The binder covers a largely hydrophobic surface on its target, a bacterial polyketide cyclase. A helical stretch rich in aliphatic side chains and carrying a tryptophan forms one part, and neighbouring strands and loops form the other. All structures and binding effects here are model predictions, so experiments might show something different.

Target sequence: MKEYRFVDHWYIKAPIEVVYNHVADPRTYATWWPSYDSVRVLKDVPYPHVGGQVELIVKSPFGYRLRLEVETAEADPPTYLKTVSRGQLAGTGIWKFSQEGDTTHAEWTWIVRSDHPVLNRLEWIAKPIFALSHVLASGKGHRGLKQLLETSQEAVPAS

Starting design, a 64-residue minibinder: NNMTVEELLKLAKEWVRDLKKMGIDLPHADGFLDAIAVIAAKKMGYTKEEKDRIFEELKKEANA

Structure prediction before any mutation:
């Protein structure tokens, strides 16, 4: 089994609770995270959603789509979230959040596992492909969530 | 350290077949197949003609 590990840092000028609640609710992803084509609820669980399950369709930058089933495995709002995915891409997502002044810092660790026996011989090809896919998806999510939440925070009603 | 085009193709075709069995729509994913060929050629020093051959053979495999 090969394991690929990625760590990303998002900085969003918004309260930690608001940032956490968007990341922790995959039903919101289609509105701010362009990498996700669709979200379908498989098992609906009240906040903080532990044991909840969704189906996500993820668009690859290389022209294919992946179907994932994602479970909320652990949650400690607003600072910690762990997800487990199955299907066409198996992995673990770990999110840690902290408030740094007016900015939420979100650290995303994404761990992808593969049992492809050929990957021991082709890791030097597979790893750059997976890394690029992840970097692009993370960048889109970071910018998308900033655009959603910072624009809302900056839009002060005239009254 | 060095891998011939034939050795690369054997392994990469196996990977393509396994991804197809998982349900990934590789016939519509030329960018993925091209990325394999480009990365391999850059790392192993294959010619442009060898890179193009790798891409076309993987595309045939994806459509098989």

The binder's first helix lies along the target from H116 to A126. The loop that follows meets target Y64, L66 and Q88, and the second helix covers target F62, Y64, W124, I125 and I129. Each candidate is made from the parent, meaning the best design so far, and compared with it.

## Candidate 1: A12R and I24S

Binder A12, in the first helix, only grazes target L122, while I24, in the loop, rests on target Y64 and L66. The double mutant is likely to bind far less avidly than the parent. It cannot be placed on the target with confidence. Crowding by arginine or loss of the loop's hydrophobic contact could each be responsible.

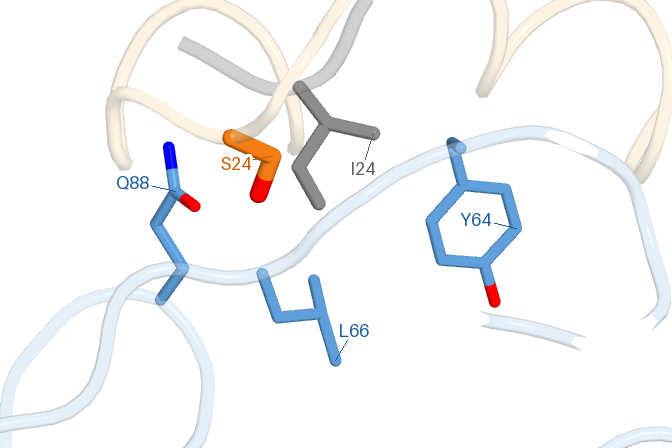
I24S laid onto the parent's pose near target Y64, L66 and Q88, with the old side chain gray, the new one orange and target residues blue. Here and below, any dashes link polar atoms that lie close in one sampled model; a bond that most other predictions lack is treated as absent in the text.

## Candidate 2: L26F

Binder L26 sits in the loop and makes no lasting contact with the target. Little or no effect on affinity is expected from L26F, and the parent stays. The phenylalanine finds no steady partner either, and binder I24 loses its contact with target L66, apparently at little cost.

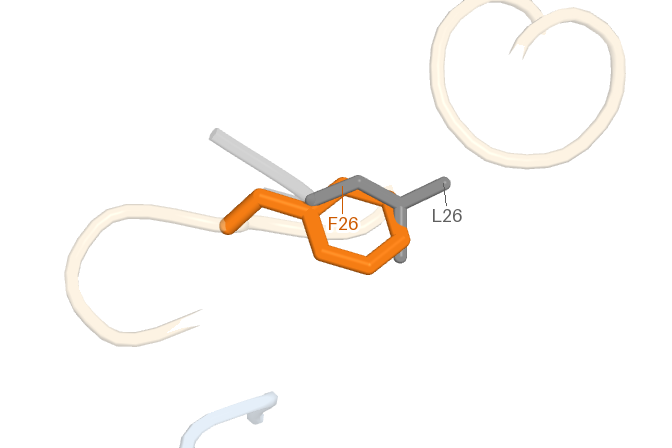
L26F, with no target residue near enough to be drawn.

## Candidate 3: E14Q

Binder E14, in the first helix, lies against target V118. With E14Q the complex is predicted to strengthen, and this candidate becomes the parent. Glutamine keeps the same contact, so packing does not explain the gain. A neutral amide may be easier than a charged carboxylate to hold beside a hydrophobic valine.

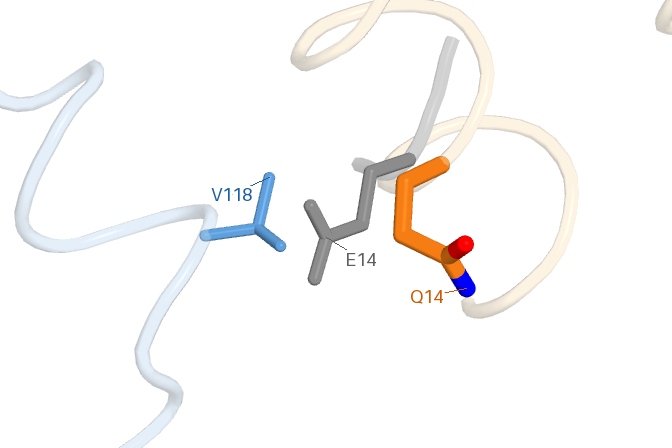
E14Q beside target V118.

## Candidate 4: A12K

Lysine replaces binder A12, the small residue at the edge of target L122. Compared with the parent, its computed binding is far worse, and no reliable arrangement of the complex emerges. Although alanine contributes little contact, it probably occupies a space too tight or too nonpolar for a long, charged side chain.

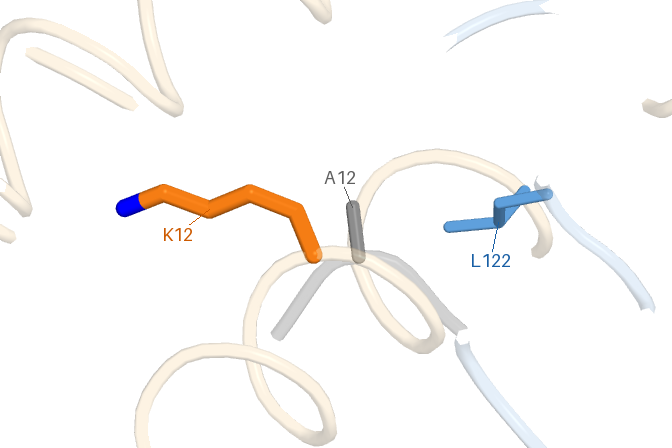
A12K laid onto the parent's pose beside target L122.

## Candidate 5: W15F

In the parent, W15 reaches from the first helix to target L119, L122 and A126. The W15F variant shows greatly reduced binding in the model. Phenylalanine touches target H116 and L119 but no longer L122 or A126, suggesting that the larger indole ring is needed to span this patch.

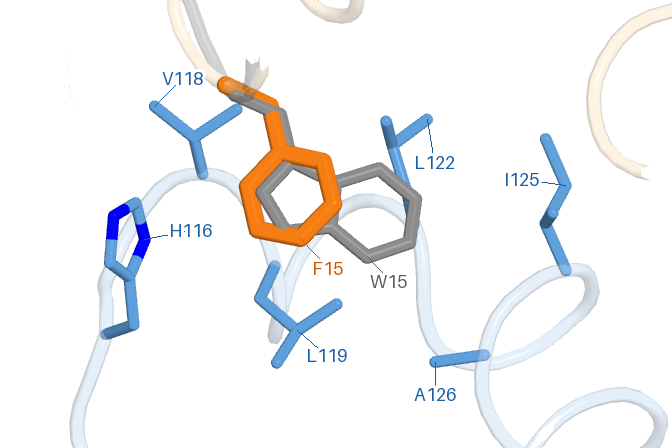
W15F among target H116, V118, L119, L122, I125 and A126.

## Candidate 6: L8I and I39S

Binder L8, in the first helix, leans on target W124, and I39, in the second, on target I125 and I129. This variant is likely to bind much less avidly than the parent.

I8 touches target W124 and I125, while S39 hydrogen-bonds to the I125 backbone and loses I129. Nearby packing shifts too: binder A40 moves from target W124 to I125, which binder I36 leaves. The hydrogen bond may not repay the lost hydrophobic contact, though neither mutation is tested alone.

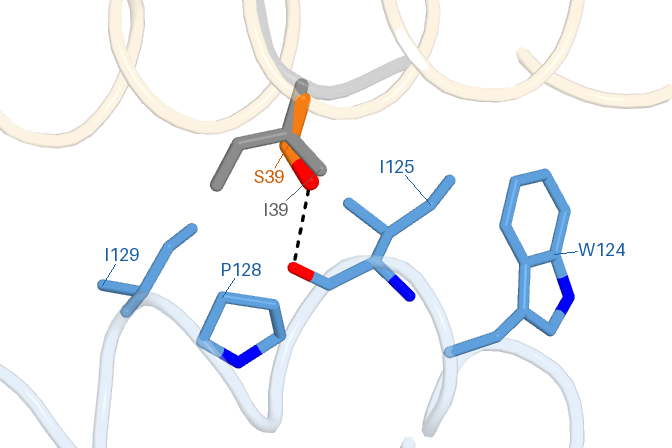
I39S near target W124, I125, P128 and I129.

## Candidate 7: I39W

Tryptophan now replaces binder I39, which covers target I125 and I129. The expected effect on affinity is strongly detrimental. W39 contacts target W124, I125 and P128 and hydrogen-bonds to the W124 backbone, yet like serine it gives up I129. An aliphatic fit across I125 and I129 seems more valuable than new contacts nearby.

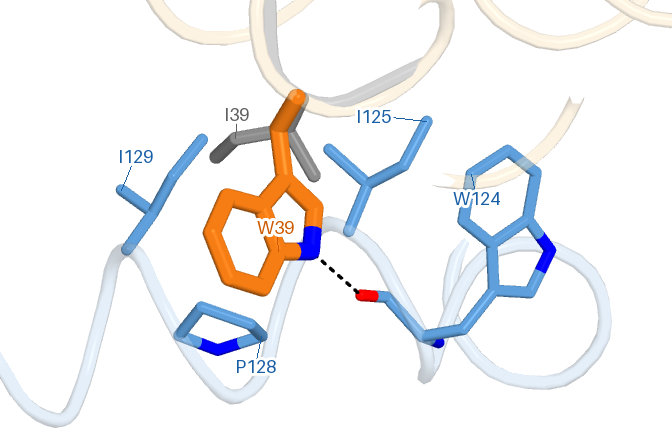
I39W near target W124, I125, P128 and I129.

## Candidate 8: L11F

Binder L11, in the first helix, nestles among target V118, R121 and L122. Owing to L11F, the modelled complex weakens. The ring retains R121 and L122 but loses V118, while binder M3 picks up L122. A flat ring probably fits this site less well than a branched leucine.

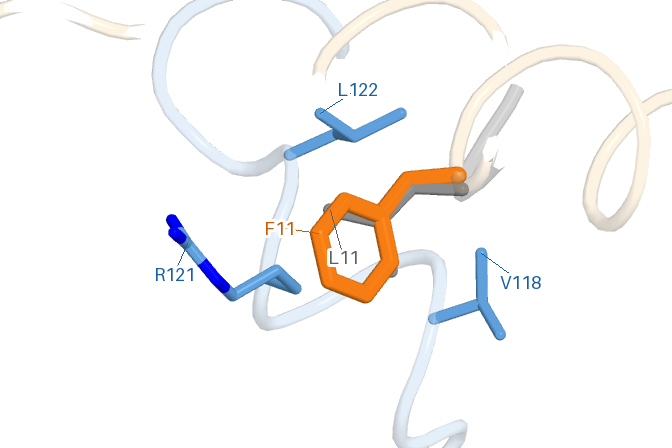
L11F among target V118, R121 and L122.

## Candidate 9: A12H and F32E

Binder A12 brushes target L122. F32, in the second helix, lies against target F62, Y64 and I129 and shares a backbone hydrogen bond with F62. Predicted binding for the pair of mutations is far worse than the parent's, and the binder's placement is uncertain. Histidine may crowd position 12, and glutamate would put a charge on a hydrophobic patch, but their effects cannot be separated.

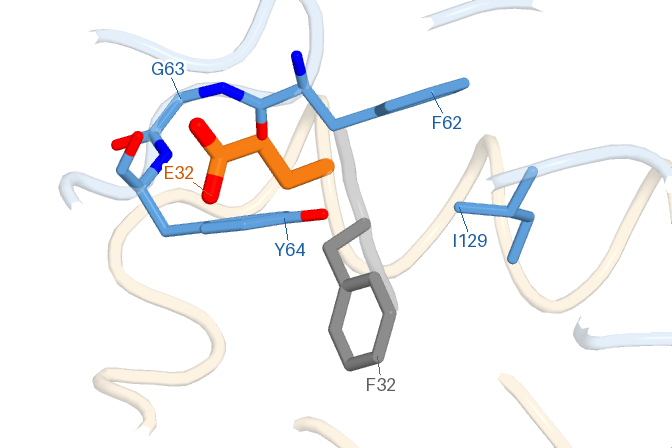
F32E laid onto the parent's pose near target F62, G63, Y64 and I129.

## Candidate 10: F32Y

This mutation adds a hydroxyl to the binder ring that meets target F62, Y64 and I129. The variant shows reduced computed binding. Tyrosine keeps those neighbours, but the backbone hydrogen bond with F62 disappears. Accommodating the hydroxyl may nudge the backbone out of position.

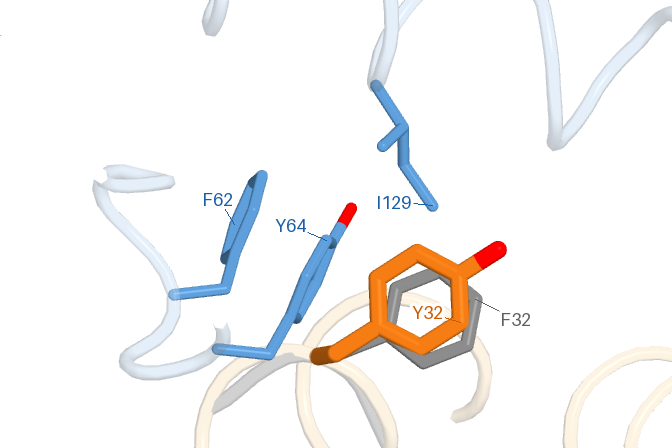
F32Y against target F62, Y64 and I129.

## Candidate 11: W15F and D34E

Binder W15 spans target L119, L122 and A126, whereas D34, in the second helix, has no stable partner on the target. The variant is likely to bind far less tightly than the parent. F15 reaches only target V118 and L119, and E34 remains unengaged. Given candidate 5, W15F is probably enough to account for the loss.

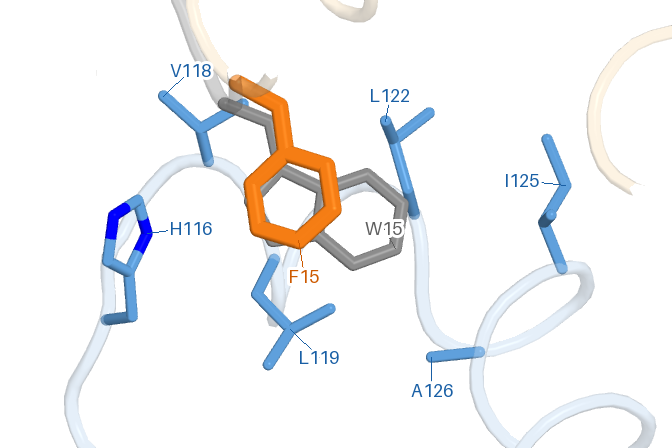
W15F with target H116, V118, L119, L122, I125 and A126.

## Candidate 12: M3N

Binder M3, in the loop before the first helix, makes glancing contact with target W124. M3N is expected to be detrimental to affinity. Asparagine holds no steady contact, and binder L11 loses target V118. Methionine may help seat this end of the helix against the hydrophobic surface.

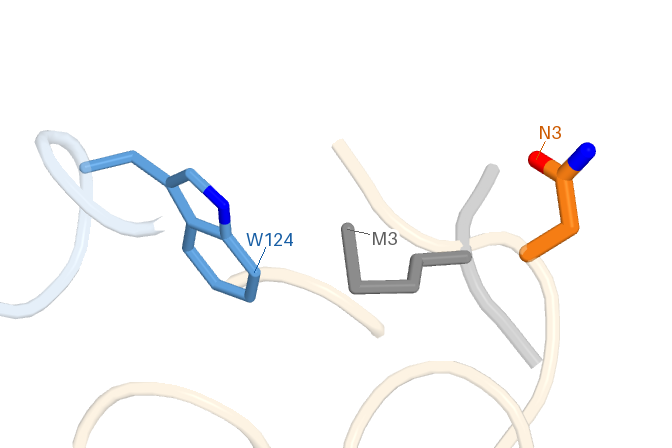
M3N near target W124.

## Candidate 13: L11A and F32Y

Binder L11 contacts target V118, R121 and L122, and binder F32 contacts target F62, Y64 and I129. With both mutated, the complex is predicted to weaken sharply, and no dependable pose is found. F32Y is unfavorable by itself, and cutting leucine back to a methyl group plausibly adds to the damage.

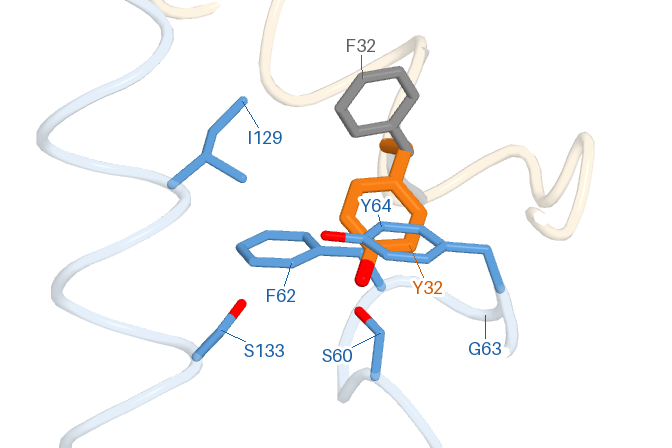
F32Y laid onto the parent's pose, with target residues including F62, Y64 and I129.

## Candidate 14: L8M and I24Q

Binder L8 rests on target W124, and binder I24 on target Y64 and L66. Set against the parent, the variant's modelled binding is worse. M8 touches W124 and I125. Q24 keeps Y64 and hydrogen-bonds to target Q88 and the R65 backbone, but loses L66. Such bonds replace bonds to water and may gain little, although L8M could also be the cause.

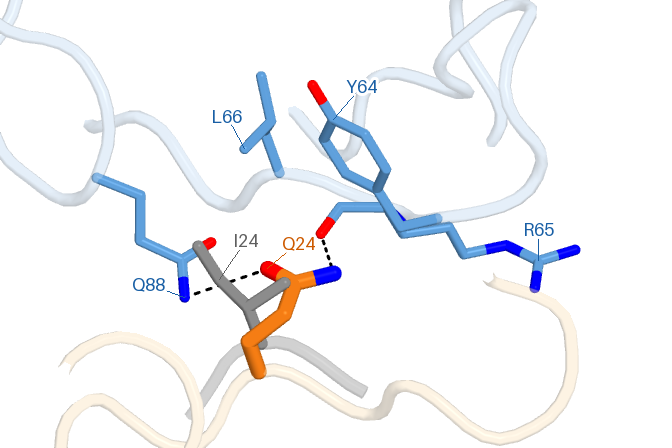
I24Q near target Y64, R65, L66 and Q88.

## Candidate 15: I24V and L33P

Binder I24, on target Y64 and L66, is shortened to valine. L33, early in the second helix and without regular target contact, becomes proline. The variant shows improved predicted binding, and both mutations join E14Q in the parent.

V24 keeps Y64 and L66 and adds target Q88, while P33 stays off the target. Elsewhere, binder E7 forms a salt bridge with target R121, binder M3 reaches target L122, and binder W15 replaces Q14 on target V118. Valine may fit more neatly, or proline may stiffen the start of the helix; neither can be credited alone.

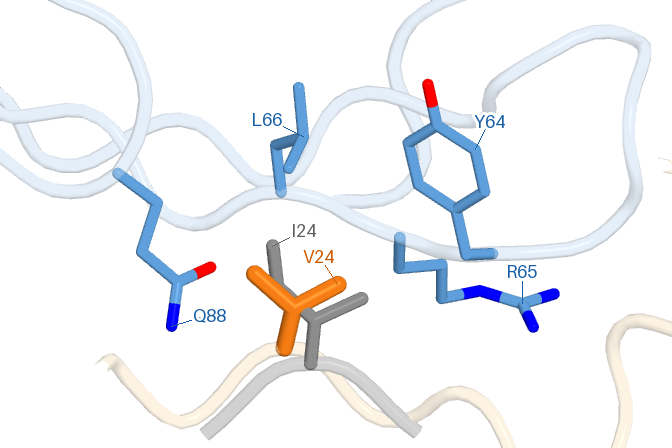
I24V near target Y64, R65, L66 and Q88.

## Candidate 16: L8V and P27R

In this parent, L8 only skims target L122 and I125, and P27, in the loop, has no persistent target contact. The expected effect of L8V with P27R on affinity is beneficial, and both are kept.

V8 settles on target W124, while R27 finds no steady partner. Binder Q14 regains target V118, binder W15 trades V118 for target I129, and the new contacts of binder M3 and E7 disappear. Valine may reseat the first helix, but an indirect contribution from P27R is also possible.

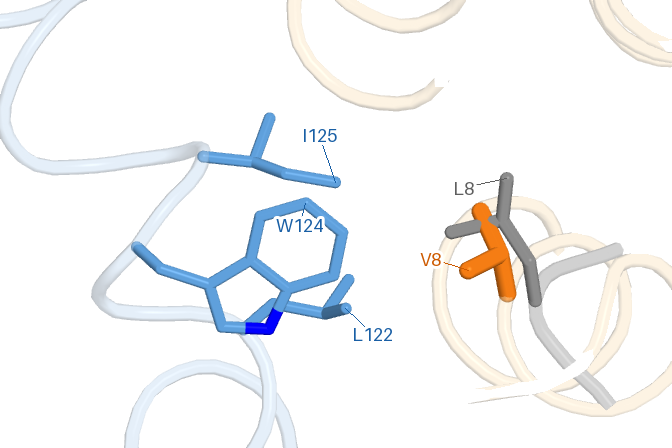
L8V near target L122, W124 and I125.

## The resulting design and its lessons

Candidate 16 is the best overall, carrying L8V, E14Q, I24V, P27R and L33P. It is predicted to bind far better than the starting design, and its interface is modelled with confidence.

Final sequence: NNMTVEEVLKLAKQWVRDLKKMGVDLRHADGFPDAIAVIAAKKMGYTKEEKDRIFEELKKEANA

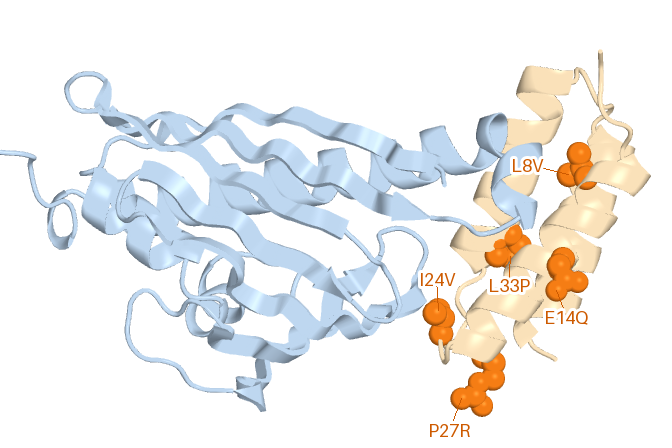
The whole final complex, with the target pale blue, the binder pale orange and side chains that differ from the start as orange spheres.

The predictions favor closely fitted hydrophobic side chains. On the binder's first helix, that means leucine at 11 against target V118, R121 and L122, a small alanine at 12, neutral glutamine at 14, and tryptophan at 15 across target L119 and A126. On the second, they favor phenylalanine at 32, with its backbone bond to target F62, and isoleucine at 39 across target I125 and I129. Methionine at 3 and valine at 8 suit target W124, and valine at 24 suits target Y64 and L66, though both valines are supported only alongside other mutations.

The changes to avoid, by these predictions, are bulk or charge at 12, a smaller ring at 15, larger aromatics at 11 or 39, and polar replacements at 3 and 32, and possibly at 24 and 39. On this surface, preserving hydrophobic fit appears to matter more than adding hydrogen bonds.